Nanobody recognition of a Morganellaceae HTH domain-containing protein

The target is an HTH domain-containing protein from Morganellaceae.

Target sequence: MAIKLMVLGREGIFVALFTQQRLNQIFASILDEVVPQDELAKRFSVSTRTIRSDINEINALIQNYSAHILYERGHGYRLKVDDEALFAKLTQ

Starting nanobody, numbered sequentially along the chain: QVQLVESGGGLVRPGGSLRLSCAASGSSSVILSMGWYRQAPGKQRELVARIILGFITEYADSVKGRFTISRDNAKNAVYLQMNSLKPEDTAVYYCNARVLSRSIKRYWGQGTQVTVSS

Structure prediction before any mutation:
Amino acid sequence: MAIKLMVLGREGIFVALFTQQRLNQIFASILDEVVPQDELAKRFSVSTRTIRSDINEINALIQNYSAHILYERGHGYRLKVDDEALFAKLTQ
Amino acid sequence: QVQLVESGGGLVRPGGSLRLSCAASGSSSVILSMGWYRQAPGKQRELVARIILGFITEYADSVKGRFTISRDNAKNAVYLQMNSLKPEDTAVYYCNARVLSRSIKRYWGQGTQVTVSS
């Protein structure tokens, strides 16, 4: 079962996987395409070390859904899904 | 295979509203994201709005505060509520989906015309 955070803000309640919005946006980007590490660092104005730490934090969650973000040398970060049915629970 | 069916386009006066719909049908597949792109004549296709994993939303700066994307998980459908429409919103609007079925595949609708004119 996916754990989705309900966060109360000035504009009402919204749903997120992570309290840090940068993590949500990094994960969304990698769902869309293979993304170079430098591109993520530039987009969010953080170091590549911070990006690697962010990926580790995302992986700590999504491994429970049979998924893993891998670094592919020369190309960047790519999502791998081993069990599509278990991963699909993240979208529910 | 996934088929995207769009509806809701049309002609509207400036300041008016339209609601676009897109429904995904086909074999059981995991829909990772759905959204809308638009293309005006002589211009590049651009992202308007998308919803990812059913809850993460992204909007083009030009539509923030005016357009709202939403999803109906039970129907695998996405909606674009377009308010305060301007002539510069005139374009063909395309539904797009990213679908996981052994690999991530991209699907496009046929497009629906939105015309904002006095």

All structures and effects on binding are predictions, not measurements, and may be mistaken.

1. Arg50→Phe/Leu100→Ile/Ser101→Phe/Ser103→Gly leaves predicted binding about unchanged. In CDR3, Ile100 keeps leucine's contacts with target Val81 and Glu84 and adds Phe87, the Gly103 backbone gains a hydrogen bond to Glu84, and Phe101 only grazes that glutamate. Binder Ile56 and Ile104 also settle against target Asn24 and Asp32, respectively. However, CDR2 loses the Arg50 salt bridge to target Asp32, and framework Arg71 loses its hydrogen bond to the target's Thr91 backbone. These changes may cancel, and the starting design remains the baseline.

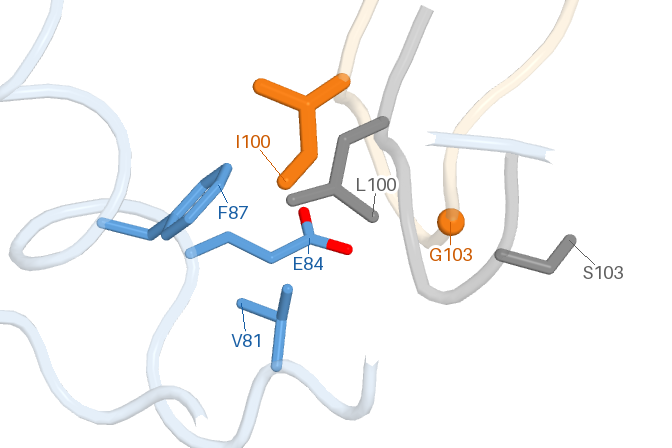
Leu100→Ile/Ser103→Gly beside target Val81, Glu84 and Phe87, with old side chains gray, new ones orange and target residues blue. The close-ups each come from a single predicted structure, whose polar contacts are dashed; the description keeps to bonds found in a majority of the models.

2. Leu32→Tyr/Phe55→Met/Leu100→His/Ser103→Lys gives a predicted loss. In the baseline, Phe55 of CDR2 lies against target Lys4, Val15, Ala16 and Leu17, and binder Leu100 against target Val81 and Glu84, while binder Leu32 and Ser103 make little or no contact. The variant cannot be placed reliably on the target, so its contacts are unknown. Removing the flat ring at 55 or adding polarity at 100 could be responsible.

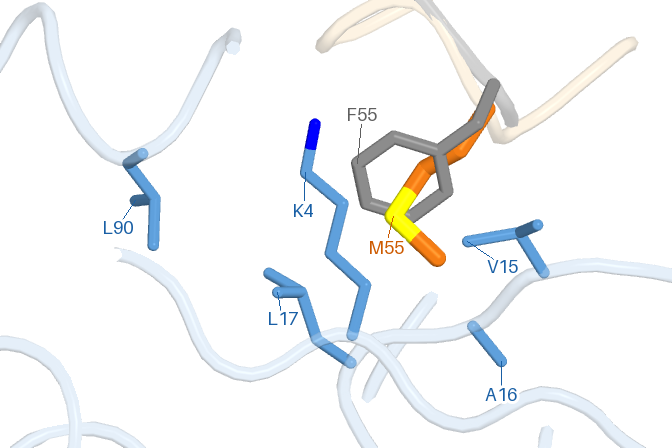
Phe55→Met, overlaid on the baseline pose, with target Lys4, Val15, Ala16 and Leu17.

3. For Leu53→Tyr/Phe55→Trp/Leu100→Ile/Arg102→Ile, the predicted effect is negative. Leu53 of CDR2 ordinarily rests on a largely nonpolar patch of target Phe27, Leu31 and Thr91, and Arg102 of CDR3 hydrogen-bonds through its backbone to target Glu84. No convincing complex emerges, perhaps because two enlarged side chains crowd CDR2 off its site.

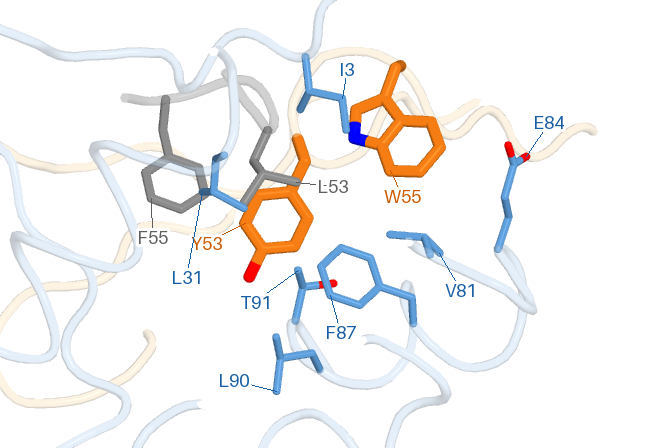
Leu53→Tyr/Phe55→Trp with target Ile3, Leu31, Phe87, Leu90 and Thr91.

4. A predicted loss follows from Leu53→Phe/Leu100→Ile/Ile104→Ser, and the binding geometry becomes uncertain. Ile104 of CDR3 only brushes target Leu31 in the baseline, and Ile100 is tolerated in variant 1. Suspicion therefore falls on binder Phe53, whose rigid ring may fit against target Phe27 and Leu31 less well than leucine does.

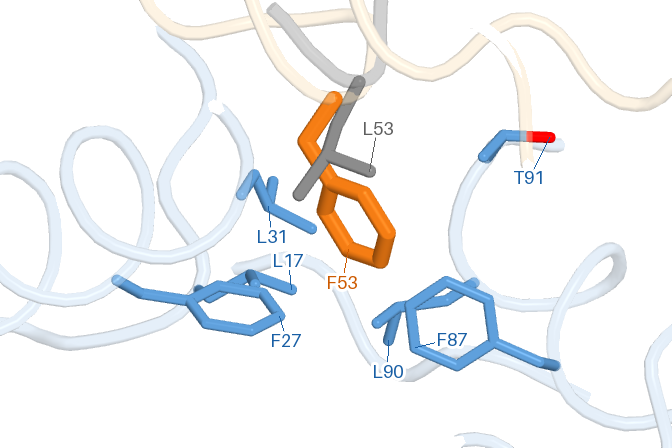
Leu53→Phe, overlaid on the baseline pose, among target Phe27, Leu31, Phe87 and Thr91.

5. Val30→Ile/Phe55→Ile has a negative predicted effect. In the baseline, Val30 of CDR1 touches target Ala88 and binder Phe55 covers the target stretch from Val15 to Leu17; the variant has no dependable placement. A side chain branched close to the backbone may be a poor substitute for the broad face of phenylalanine, though the two mutations are not separated.

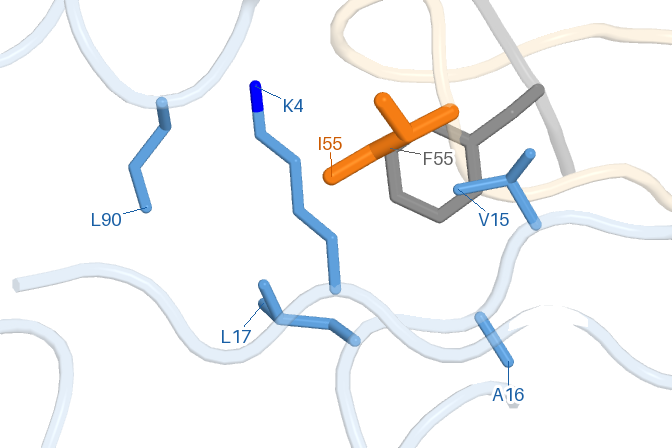
Phe55→Ile with target Lys4, Val15, Ala16 and Leu17.

6. Leu53→Ile/Phe55→Tyr/Leu100→Thr/Ser101→Phe produces a predicted loss. The mutations move a branch point next to target Phe27, add a hydroxyl near target Val15 and put a shorter, more polar residue opposite target Val81. Several modest mismatches may add up, but without a trustworthy model of the complex none can be singled out.

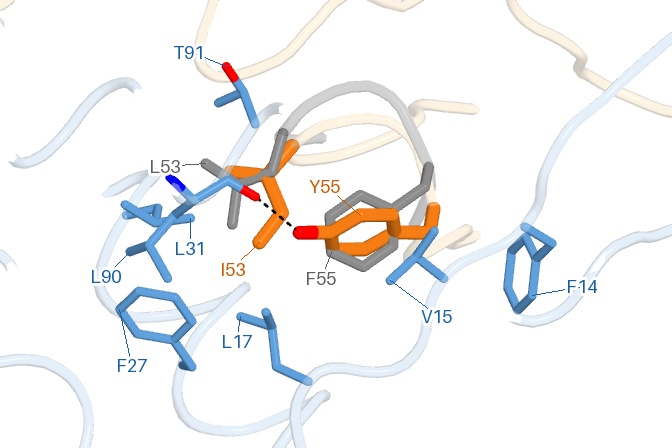
Leu53→Ile/Phe55→Tyr with target Val15, Leu17, Phe27, Leu31 and Thr91.

7. With Val30→Ala/Leu53→Phe, the predicted effect is negative, and no clear binding mode is found. Alanine offers less surface than valine to target Ala88, while phenylalanine needs more room than leucine beside target Phe27 and Leu31. The ring is shared with variant 4, which strengthens the inference that it fits poorly.

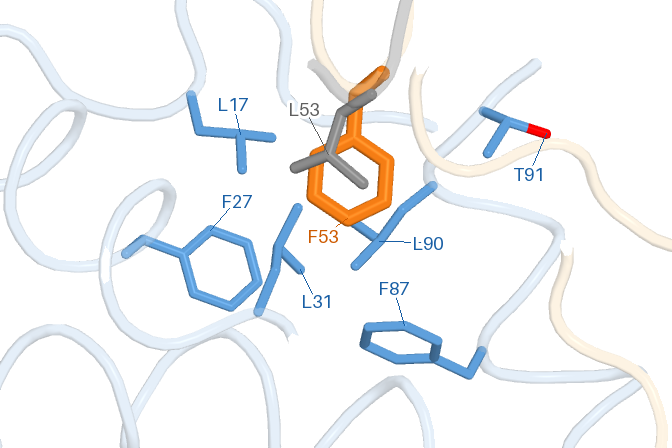
Leu53→Phe with target Phe27, Leu31, Leu90 and Thr91.

8. Leu53→Asn/Ile104→Leu brings a predicted loss and leaves the nanobody's position in doubt. The mutation at 104 is conservative and affects only a marginal contact. Asparagine at 53 is the likelier cause: although close to leucine in size, its amide would have to shed water to lie against target Phe27 and Leu31.

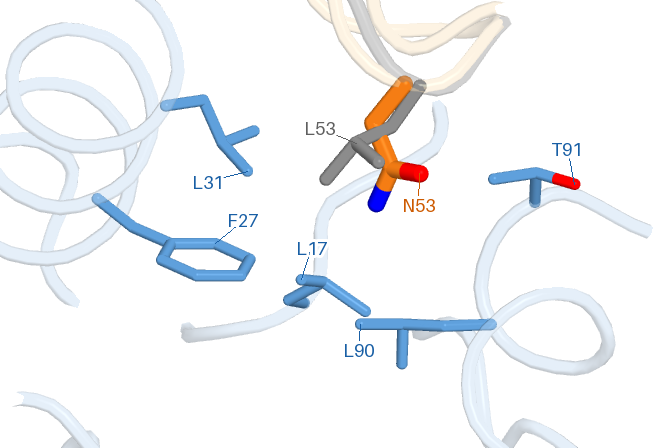
Leu53→Asn, overlaid on the baseline pose, with target Phe27, Leu31 and Thr91.

9. The predicted effect of Arg98→Tyr/Arg106→His is negative. Both CDR3 arginines engage target Asp32 in the baseline, Arg98 by a salt bridge and Arg106 by a hydrogen bond to its backbone. The new contacts cannot be assigned, but tyrosine and a mostly neutral histidine presumably lack the charge and flexible reach that suit this acidic site.

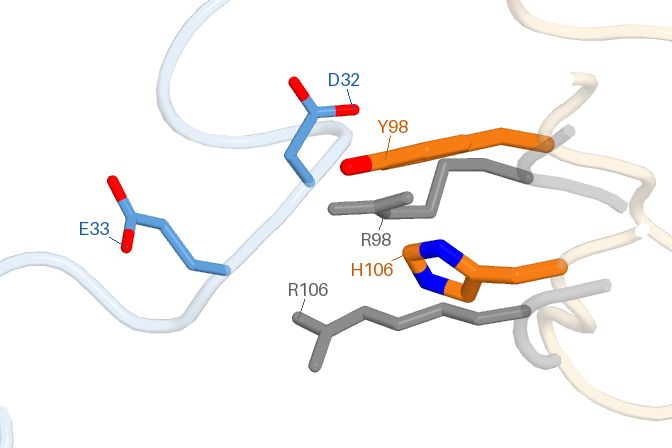
Arg98→Tyr/Arg106→His with target Asp32 and Glu33.

10. Leu53→Phe/Phe55→Lys/Leu100→Ile results in a predicted loss, with no well-defined complex. Besides repeating the ring at 53, it places a positive charge where binder Phe55 meets target Lys4 and its nonpolar neighbours. Repulsion and lost packing are both plausible causes.

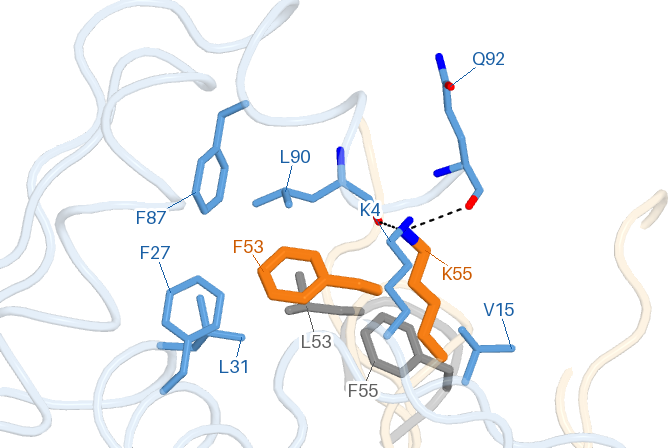
Leu53→Phe/Phe55→Lys with target Lys4, Val15, Phe27 and Leu31.

11. Leu100→Asn/Arg106→Tyr registers a predicted loss. A polar amide replaces the leucine lying on target Val81 and Glu84, and a ring replaces the arginine bonded to the target's Asp32 backbone. Either interaction may suffer, but the model is too uncertain to show which. The starting design is still the baseline.

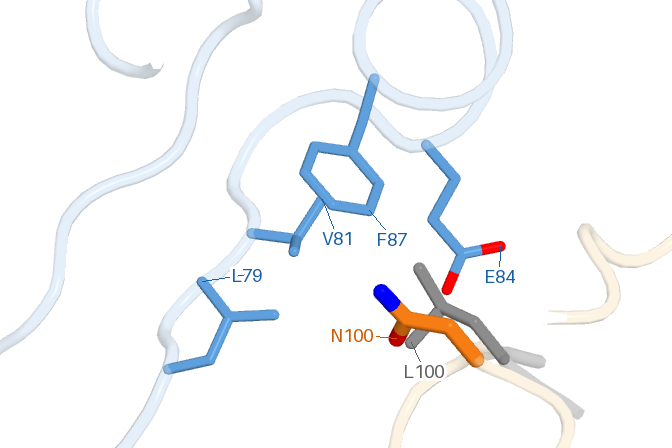
Leu100→Asn, overlaid on the baseline pose, with target Leu79, Val81, Glu84 and Phe87.

12. Ile56→Met gives a large predicted gain. The isoleucine, in CDR2, only skims target Asn24 and Ala28, whereas methionine sits against Ala16 and Asn24. Its longer, unbranched chain probably reaches surface that isoleucine cannot, extending the patch covered by binder Phe55. As the only mutation, it takes the credit, and this variant becomes the baseline.

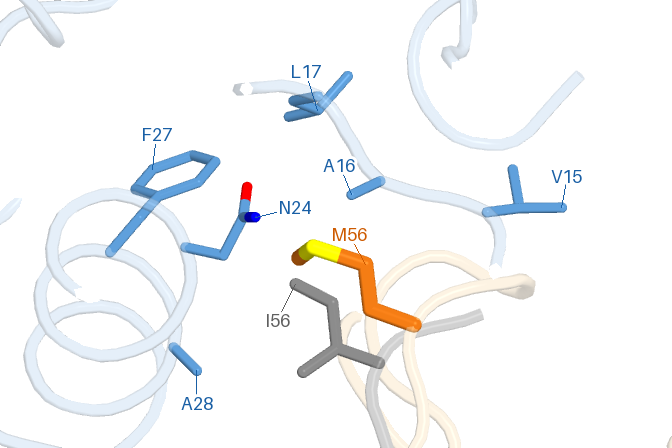
Ile56→Met with target Ala16, Leu17, Asn24 and Ala28.

13. For Arg50→Ser/Leu100→Ile, the predicted loss is large. In the new baseline, binder Arg50 both leans on target Asp32 and forms a salt bridge with it, while binder Leu100 contacts target Val81, Glu84 and Phe87. The variant has no reliable placement. The missing salt bridge is a likely cause, although variant 1 tolerates its absence, possibly thanks to compensating contacts.

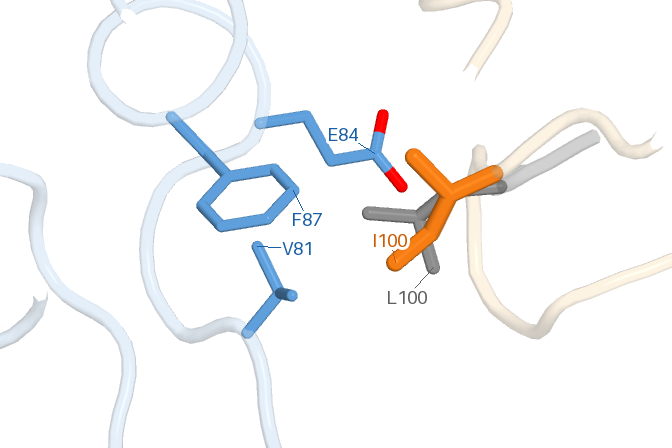
Leu100→Ile with target Val81, Glu84 and Phe87.

14. Leu53→Asn/Leu100→Met has a strongly negative predicted effect, and the bound arrangement is unresolved. Methionine preserves nonpolar character opposite target Val81 and Phe87, but asparagine removes it opposite target Phe27 and Leu31. As in variant 8, polarity at 53 is the more probable fault, and binder Met56 does not rescue the pair.

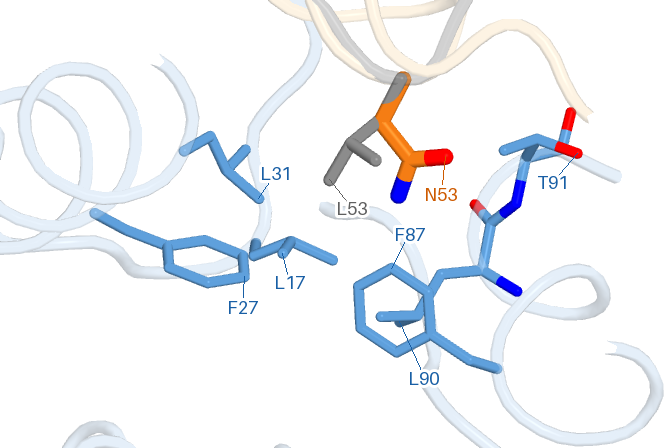
Leu53→Asn, overlaid on the baseline pose, among target Phe27, Leu31, Phe87 and Leu90.

15. A predicted gain accompanies Ser33→Thr/Arg102→Gly. In CDR1, Thr33 lightly touches target Leu31, where serine has no lasting contact. Gly102 keeps the backbone hydrogen bond to target Glu84, suggesting that the arginine side chain is dispensable. Binder Arg98 gains a hydrogen bond to the target's Asp32 backbone, while binder Val30 loses contact with target Glu84. Either mutation could account for the gain, and both enter the baseline.

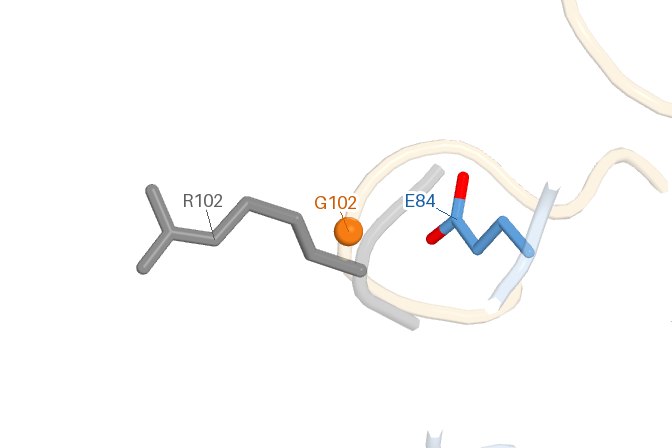
Arg102→Gly with target Glu84.

16. With Val30→Ile/Ile52→Val/Ser101→Asn, the predicted effect is positive. Binder Ile30 extends valine's contact with target Ala88 to Glu84 and Phe87. In CDR2, Val52 keeps target Ala28 and adds Leu31, while binder Asn101 stays peripheral. Nearby, binder Leu32 reaches target Leu79, and binder Thr33 presses on target Leu31 and hydrogen-bonds to Asp32, although binder Arg98 gives up its new hydrogen bond. CDR1 appears to seat more closely, which also points to Phe55→Ile as the problem in variant 5. All three mutations are carried forward.

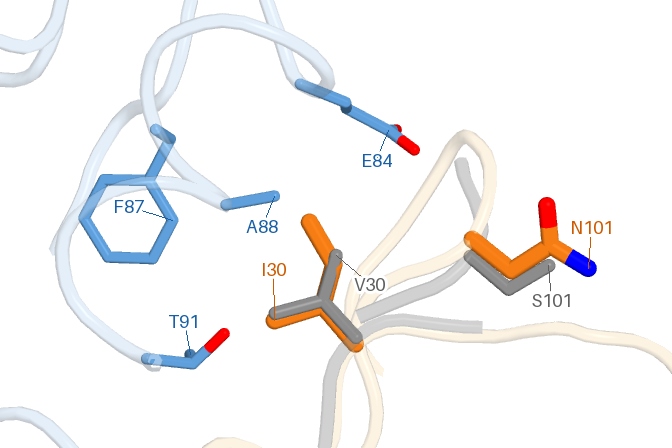
Val30→Ile/Ser101→Asn with target Glu84, Phe87, Ala88 and Thr91.

17. Arg50→Gln/Gly102→Asn leads to a large predicted loss. Baseline Arg50 pairs with target Asp32, despite lying near the like charge of target Arg43, and binder Gly102 bonds to target Glu84. The variant yields no credible complex. Neutral glutamine cannot form the salt bridge, which would fit variant 13, but replacing glycine may also disturb the CDR3 backbone.

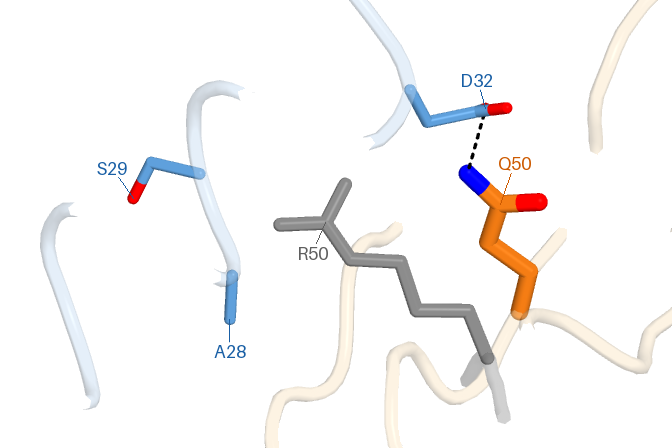
Arg50→Gln with target Ala28, Ser29 and Asp32.

18. Ser28→Val/Ser29→Gly/Val99→Ile/Lys105→Arg yields a predicted gain and becomes the baseline. None of these CDR1 and CDR3 positions holds a stable contact with the target before or after, and binder Leu100 loses its contact with target Phe87. The contacts do not explain this result.

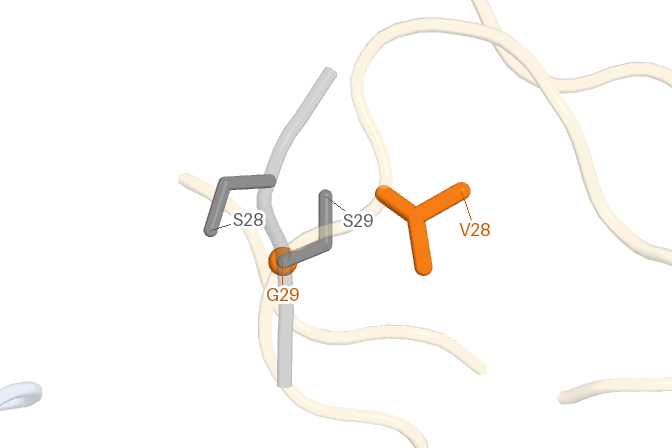
Ser28→Val/Ser29→Gly, with no target residue near enough to be drawn.

Variant 18 is the best design overall, with a large predicted gain over the start and a confidently modelled interface. It combines the mutations of variants 12, 15, 16 and 18.

Final nanobody: QVQLVESGGGLVRPGGSLRLSCAASGSVGIILTMGWYRQAPGKQRELVARIVLGFMTEYADSVKGRFTISRDNAKNAVYLQMNSLKPEDTAVYYCNARILNGSIRRYWGQGTQVTVSS

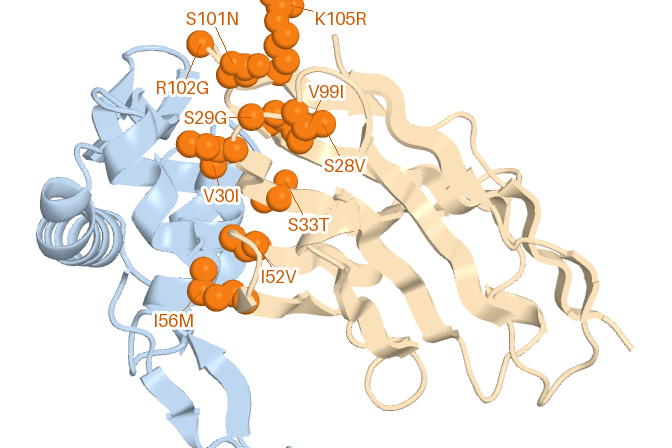
The final complex, with the target pale blue, the binder pale orange and side chains that differ from the start as orange spheres.

The predictions favor a binder that covers the target's nonpolar surface with closely matched side chains. In CDR2, this means leucine at 53 against target Phe27, Leu31, Phe87, Leu90 and Thr91, phenylalanine at 55 across target Lys4 and Val15 to Leu17, and flexible methionine at 56 against target Ala16, Leu17 and Asn24. Only the methionine is tested in isolation. Aliphatic residues at binder positions 30, 32, 52 and 100 extend the packing, and glycine suffices at 102, where the backbone bonds to target Glu84.

Around target Asp32, the predictions favor positive charge and hydrogen-bond donors. In the final model, binder Arg50 and Arg106 form salt bridges with it, and binder Thr33 and framework Tyr37 add hydrogen bonds. Binder Arg98 lies alongside and bonds to the backbone of target Ile30 and Leu31.

The mutations to avoid, all judged from combinations, are aromatic, polar or differently branched replacements for Leu53, any of the tested substitutes for Phe55, polar residues at 100, and removal of the arginines around target Asp32 without compensating contacts.